# Fitting a helical minibinder to the chaperone IbpA

How can helices grip a surface where very small side chains lie among long, charged ones? That was the problem posed by IbpA, an HSP20 family molecular chaperone from Candidatus Competibacteraceae. Its strands mixed alanine and glycine with arginine and aspartate, so a binder had to accommodate both shape and charge.

The target sequence was: MGKNMWVDAGGAGFGPANFAEGAIKPQVDIINADGALIVQVELPGVSEQDIRLSVHQGVLTVAGDKHPHNREEWKREYYVAERAFGAFRRSINLPAGLDEDNAEADFADGVLTVRFPRIGIETLPGKPIPIRPR

The starting 72-residue minibinder was: HPTPLERQKELLDIPKLDYDEYMEKRRKAWKYLRDLLEKAAESGSSEDYKAWMEALNEFIRAVAEINRKARQ

This is the structural model for those sequences.
């Protein structure tokens, strides 16, 4: 593991792989917490039934559809219209060592939280660490 | 026999923006994405996953285009 998988502010390597074109670009945090990698995605105004999650070959994909709740919201006259609506996708390259088959997710207060248990700590390659005798 | 991408484009071909018609076709296209994802999960194949991803990208593109038209 050659990179700091906790934070990738520089954009290359670990982190979001691409954004789909569209109005919504979900904000993402990737967090290391006691034996797990946690991905938090801000999805304000999205219903849980309009979120799809997939993990495939080390890539987490979060897809969603944010739409107006009813006809009135669709057709009303706005003085200011800054809220984004539409469909979106965010793909995130995951580091090695995660138990992807036992991932858990919950959605609350407009935040999707996906928790990946780690399979284990990175082990030594079977080579003993020398102990200095006295 | 249409590819998943071709079928998604057909589901989202809405020449006039009526809210009810648009939302019904949008729901059908979103449900079709669930079917594709379930198929990919069952098969475990990269080909099925790619088909889901391509249909998803088309859904995103089409919704953005329709929303842009609705604001004009």
């Amino acid at each position: 593991m050659g990179k700091n998988m906790w934070v990738d502010a520089g954009g290359a390597g670990f982190g979001p792989a691409n954004f789909a074109e569209g109005a919504i670009k979900p904000q993402v945090d990737i967090i290391n917490a006691d034996g797990a990698l946690i991905v938090q995605v801000e999805l304000p105004g999205v219903s849980e039934q309009d979120i799809r999650l997939s993990v495939h070959q080390g890539v987490l994909t979060v897809a969603g559809d944010k739409h107006p709740h009813n006809r009135e919201e669709w057709k009303r006259e706005y003085y200011v219209a800054e809220r984004a609506f539409g469909a979106f996708r965010r793909s995130i390259n995951l580091p090695a060592g995660l138990d992807e088959d036992n991932a858990e997710a919950d959605f609350a207060d407009g935040v999707l939280t996906v928790r990946f248990p780690r399979i284990g700590i990175e082990t030594l390659p079977g080579k003993p660490i020398p102990i200095r005798p006295r | 026999h249409p590819t998943p991408l071709e079928r998604q484009k057909e589901l989202l071909d809405i020449p006039k923006l009526d809210y009810d018609e648009y939302m019904e076709k949008r729901r059908k296209a979103w449900k079709y994405l669930r079917d594709l994802l379930e198929k990919a999960a069952e098969s475990g194949s990269s080909e099925d996953y790619k088909a889901w991803m391509e249909a998803l990208n088309e859904f995103i593109r089409a919704v953005a285009e329709i929303n842009r038209k609705a604001r004009q």

Every structure and binding outcome here was computed, not measured.

At the start, binder helices 2 and 3 lay across the target's strands. The binder's W30, L56, F59 and I60 covered a patch around target A63 and A87, while its Y19, Y22 and A70 met target W74 on a nearby helix. Each variant was built from the current lead, the best design so far, and compared with it.

## The face of the strands

According to the structural model, R34W, W52R and N57Q together decreased binding. Binder R34 had lain near the like-charged target R52, and its replacement spread over target R52, L53, S54, T61 and A63. However, binder W52 had covered target S54 and T61, and arginine there found no lasting partner. Binder Q57 preserved the hydrogen bond to target R89. The pose shifted, and binder W30 lost part of its footprint. Removing W52 may have been costly, but no edit was isolated.

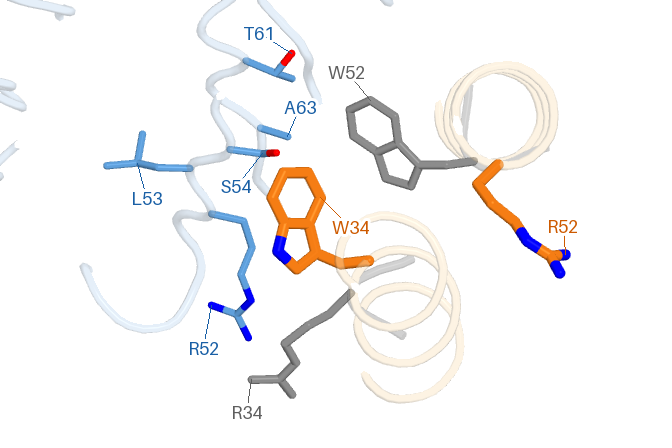
R34W and W52R near target R52, S54 and T61, with the old binder laid onto the new pose, old side chains gray, new ones orange and target residues blue. The close-ups each come from a single predicted structure, whose polar contacts are dashed; the description keeps to bonds found in a majority of the models.

With R34E, I60M and N67K swapped in, the design ended up a weaker predicted binder. Glutamate might have complemented target R52, while methionine replaced an isoleucine seated against target A87, F88 and R89. Binder N67 had only grazed the target. The variant could not be placed reliably, so its contacts offered no explanation.

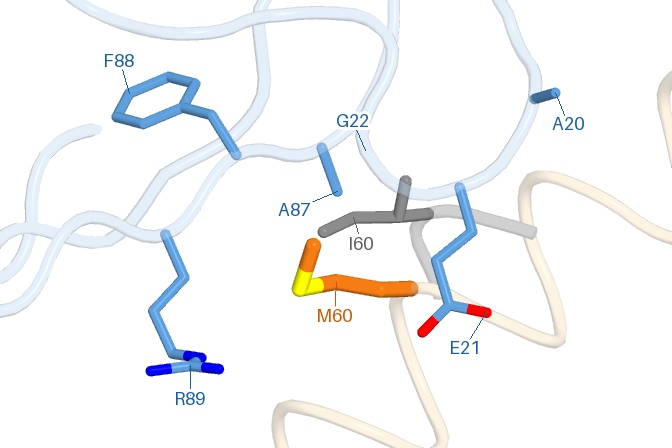
I60M beside target E21, A87, F88 and R89.

Benchmarked against the current lead, still the starting design, I60L ranked lower for predicted binding. Leucine retained target A87 and F88 and reached E21, but lost R89. Because the two side chains are isomers, the position of the branch probably mattered.

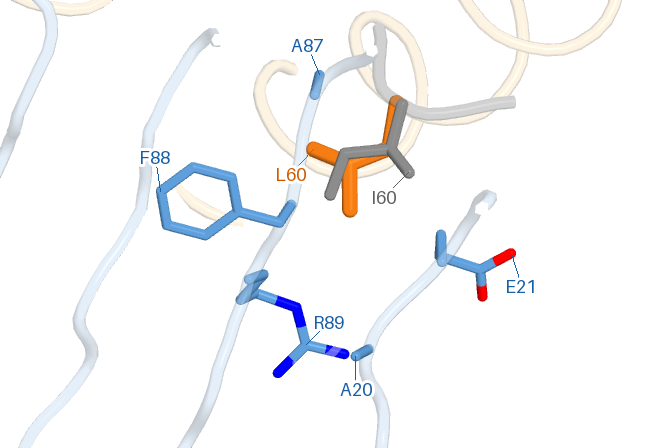
I60L among target E21, A87, F88 and R89.

## The flanking loops and target helix

In the model, S46L increased binding. The binder's serine had hydrogen-bonded to target Q57, whereas leucine only brushed target H56. Elsewhere, binder V63 gained contact with target A87. The hydrogen bond was apparently dispensable, although the local contacts did not explain the gain. This variant became the current lead.

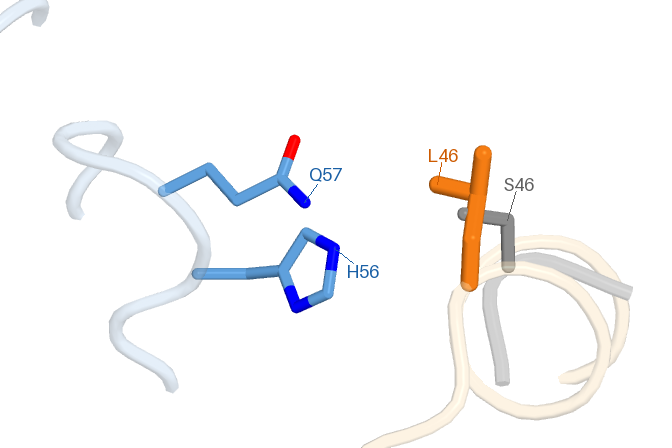
S46L beside target H56 and Q57.

Swapping in K16D, Y19F and L46D gave a stronger predicted binder. Binder position 16 had no stable target contact in either form, and D46 lay lightly against target H56 and Q57. Without tyrosine's hydroxyl, binder F19 lost a hydrogen bond to the backbone of target N70, but it still met N70, R71 and W74 and added P68. Better ring packing or added negative charge near a basic surface could have helped. All three edits were carried forward, with the credit unresolved.

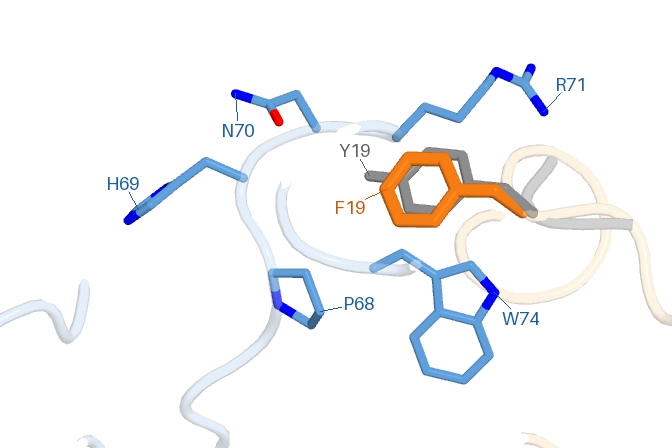
Y19F among target P68, N70, R71 and W74.

Against the current lead, N67V ranked lower for predicted binding. Binder N67 had rested against the target's F19 and W74, while valine merely skimmed target F85. New contacts formed elsewhere, including a salt bridge from binder R26 to target D50. They may have been outweighed as binder D18 lost its bridge to target R71 and binder W30 lost target A63 and D65.

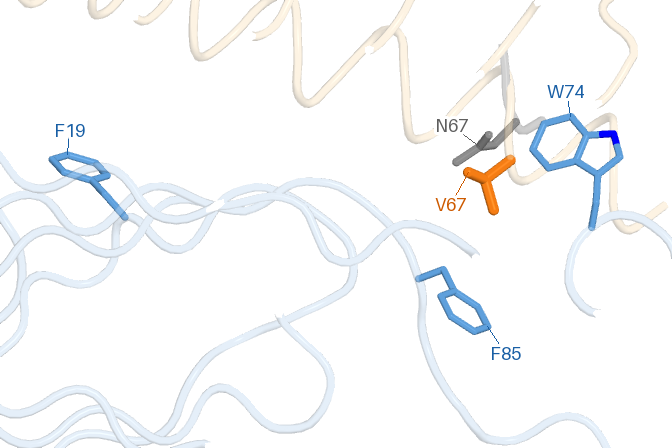
N67V with target F19, W74 and F85.

## The central patch and its rim

The structural model indicated that Y32I, A41E and N57D together decreased binding. Binder position 32 made no steady target contact before or after. Binder A41 had met target P128, whereas E41 scarcely reached target L53. At binder position 57, the hydrogen bond to target R89 became a salt bridge, but binder W30 lost target R52. An attractive new charge pair was thus insufficient in this combination.

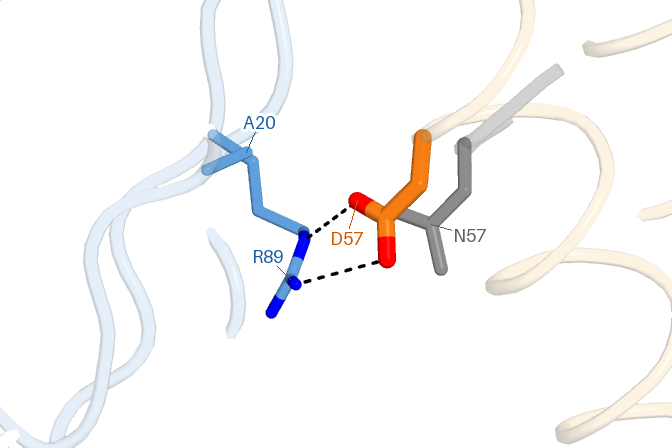
N57D near target A20 and R89.

With L56H swapped in, the design became a much weaker predicted binder. Binder L56 had nestled against target A63 and R89, and the variant had no dependable docking geometry. Leucine can pair with an alanine methyl and an arginine's hydrocarbon stem, a setting that probably suited a rigid, polar ring poorly.

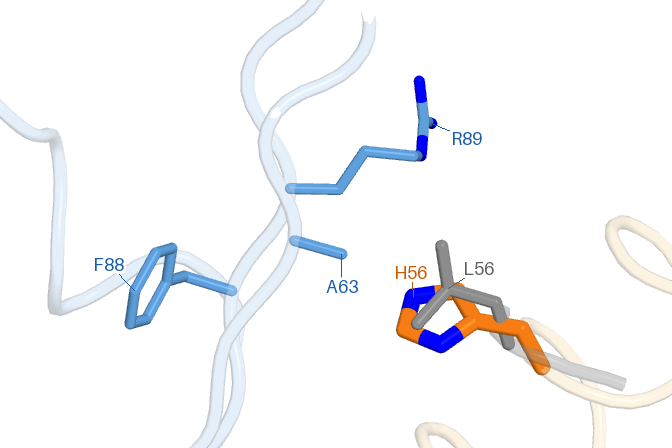
L56H laid onto the earlier design's pose, near target A63, F88 and R89.

Compared with the current lead, A40E ranked far lower for predicted binding. Binder A40 had no persistent target contact, and glutamate added a hydrogen bond to target H56. That contact did not explain the drop, though crowding or the cost of stripping water from a carboxylate might have.

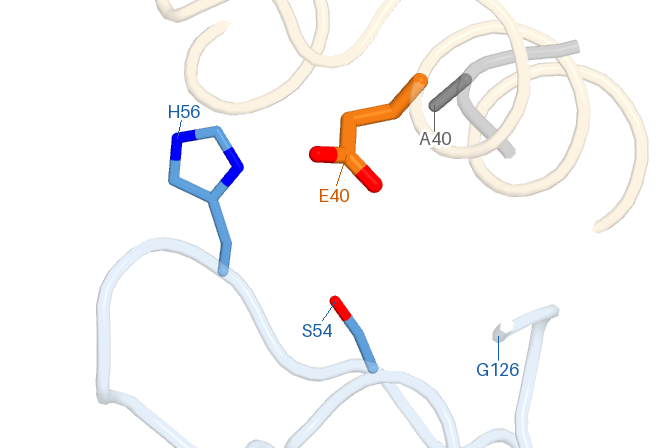
A40E near target S54, H56 and G126.

According to the model, N67D increased binding. The binder's asparagine had contacted target F19 and W74, while aspartate only grazed W74. The benefit may have arisen farther along the helix, where binder I60 now touched target E21 and binder R61 formed a salt bridge with it. D67 was kept in the current lead.

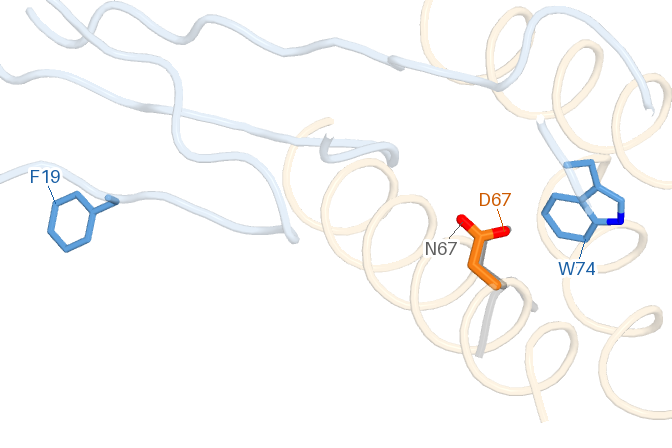
N67D beside target F19 and W74.

Swapping in L56Y left a far weaker predicted binder. Leucine's fit against target A63 and R89 gave way to an uncertain placement of the whole binder. The larger, flat side chain plausibly did not fit that space.

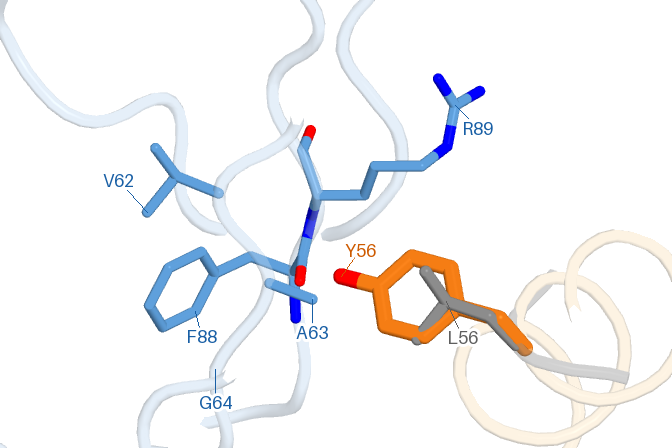
L56Y laid onto the earlier design's pose, near target A63, G64 and R89.

Benchmarked against the current lead, L56R ranked far lower for predicted binding. Again no trustworthy pose emerged. Arginine would have brought positive charge beside target R89, but repulsion could not account for tyrosine too. The simpler inference from all three replacements was a need for a compact, nonpolar side chain.

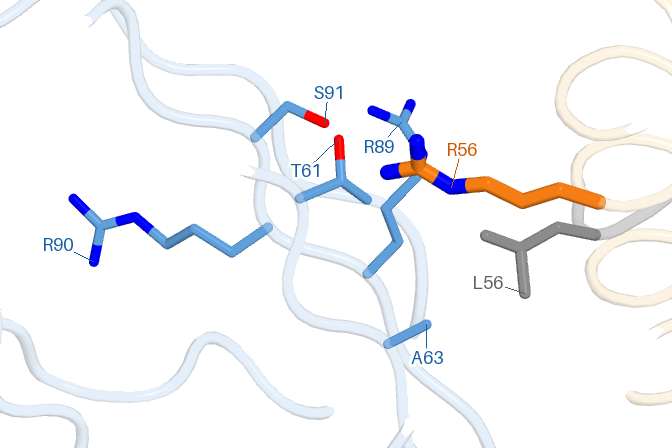
L56R laid onto the earlier design's pose, near target T61, A63 and R89.

## Around target W74

In the structural model, D67E sharply decreased binding. Binder D67 had brushed target W74, and glutamate skimmed both W74 and P68. Meanwhile, binder F19 and M23 lost target P68, and binder M53 lost target T61. With charge unchanged, the extra length may have unsettled the fit. Alongside valine and asparagine, this suggested that both geometry and charge mattered here.

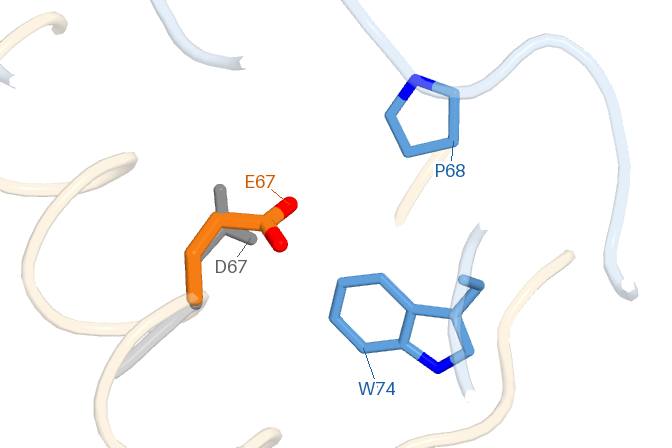
D67E beside target P68 and W74.

With A70G swapped in, the design ended up a weaker predicted binder. The binder's alanine had leaned on target W74, whereas glycine hardly reached W74 or K75. A new hydrogen bond from the backbone of binder L17 to target K75 did not compensate. Losing the methyl probably cost packing, helix stability or both.

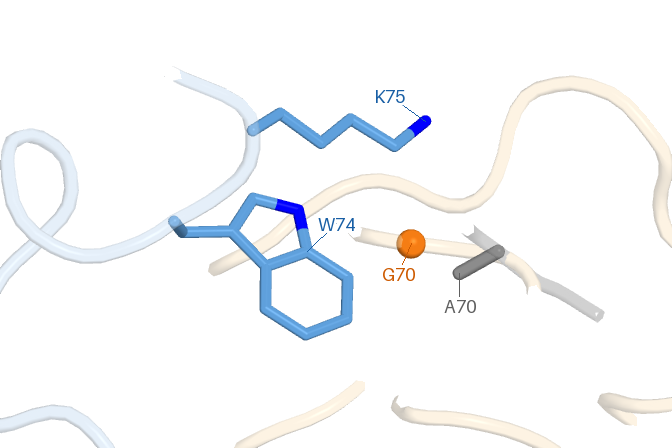
A70G beside target W74 and K75.

## Target R89 and the binder's periphery

Set against the current lead, N57W ranked far lower for predicted binding. The hydrogen bond from binder N57 to target R89 disappeared, and tryptophan made only glancing contact with target E21. Binder R61 also lost its bridge to E21, while binder F19 and V63 lost target P68 and G86, respectively. The bulky ring seemed to disrupt more than it supplied.

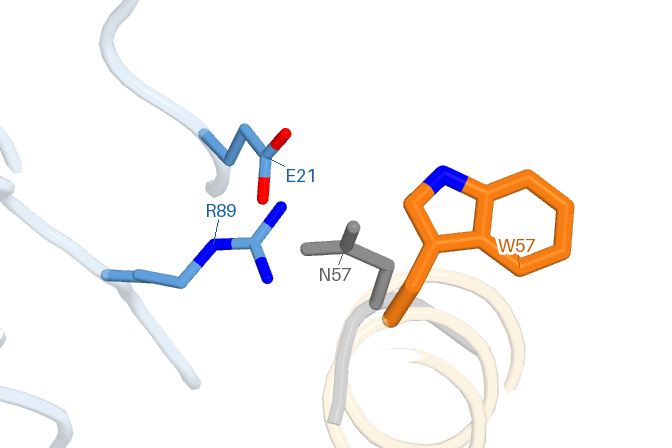
N57W with target E21 and R89.

According to the model, Q8L decreased binding. Neither side chain, on binder helix 1, held a target contact. Nevertheless, binder F19, M53 and R61 lost target P68, T61 and E21, respectively. The effect was presumably indirect, by a route the contacts did not reveal.

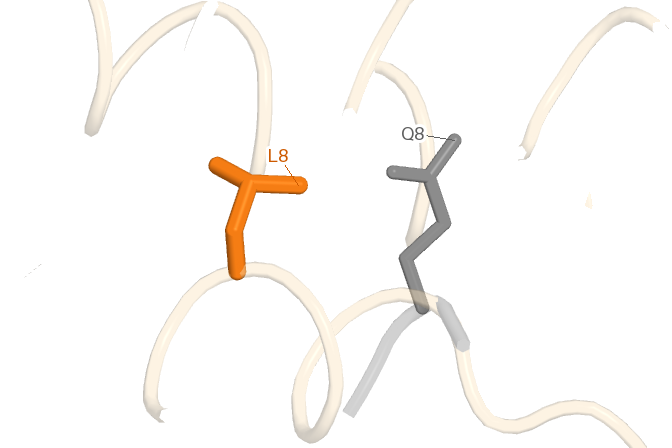
Q8L with the old binder laid onto the new pose and no target residue close enough to draw.

## The whole interface

The best design combined K16D, Y19F, S46D (by way of leucine) and N67D. It ranked far above the start for predicted binding, and its interface was modelled with confidence.

Its sequence was: HPTPLERQKELLDIPDLDFDEYMEKRRKAWKYLRDLLEKAAESGSDEDYKAWMEALNEFIRAVAEIDRKARQ

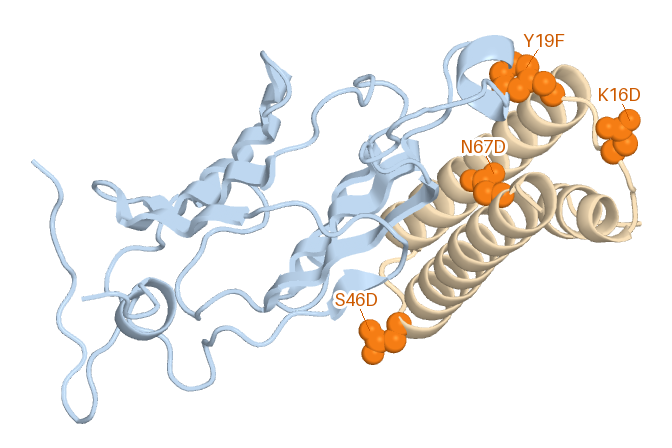
The final complex, with the target pale blue, the binder pale orange and side chains that differ from the start as orange spheres.

The predictions favored a closely fitted nonpolar center, with binder L56 against target A63 and R89 and β-branched I60 over target A87, F88 and R89. The binder's aromatic W30, Y49, W52 and F59 extended that surface, although none was tested alone. Target W74 was met by the rings of binder F19 and Y22 and the methyl of A70.

Around that center, the favored design used short polar side chains: binder D46 hydrogen-bonded to target H56 and Q57, binder N57 to target R89, and aspartate did best among the residues tried at binder position 67. Salt bridges joined binder D18 and D20 to target R71, binder R26 to target D65, and binder R61 to target E21.

On the binder, the predictions most strongly disfavored histidine, tyrosine or arginine at 56, tryptophan at 57, and glutamate at 40 or 67. They also argued against leucine at 8 or 60, valine at 67 and glycine at 70. Overall, they favored preserving the fit of the whole interface over adding bulk or an isolated polar bond.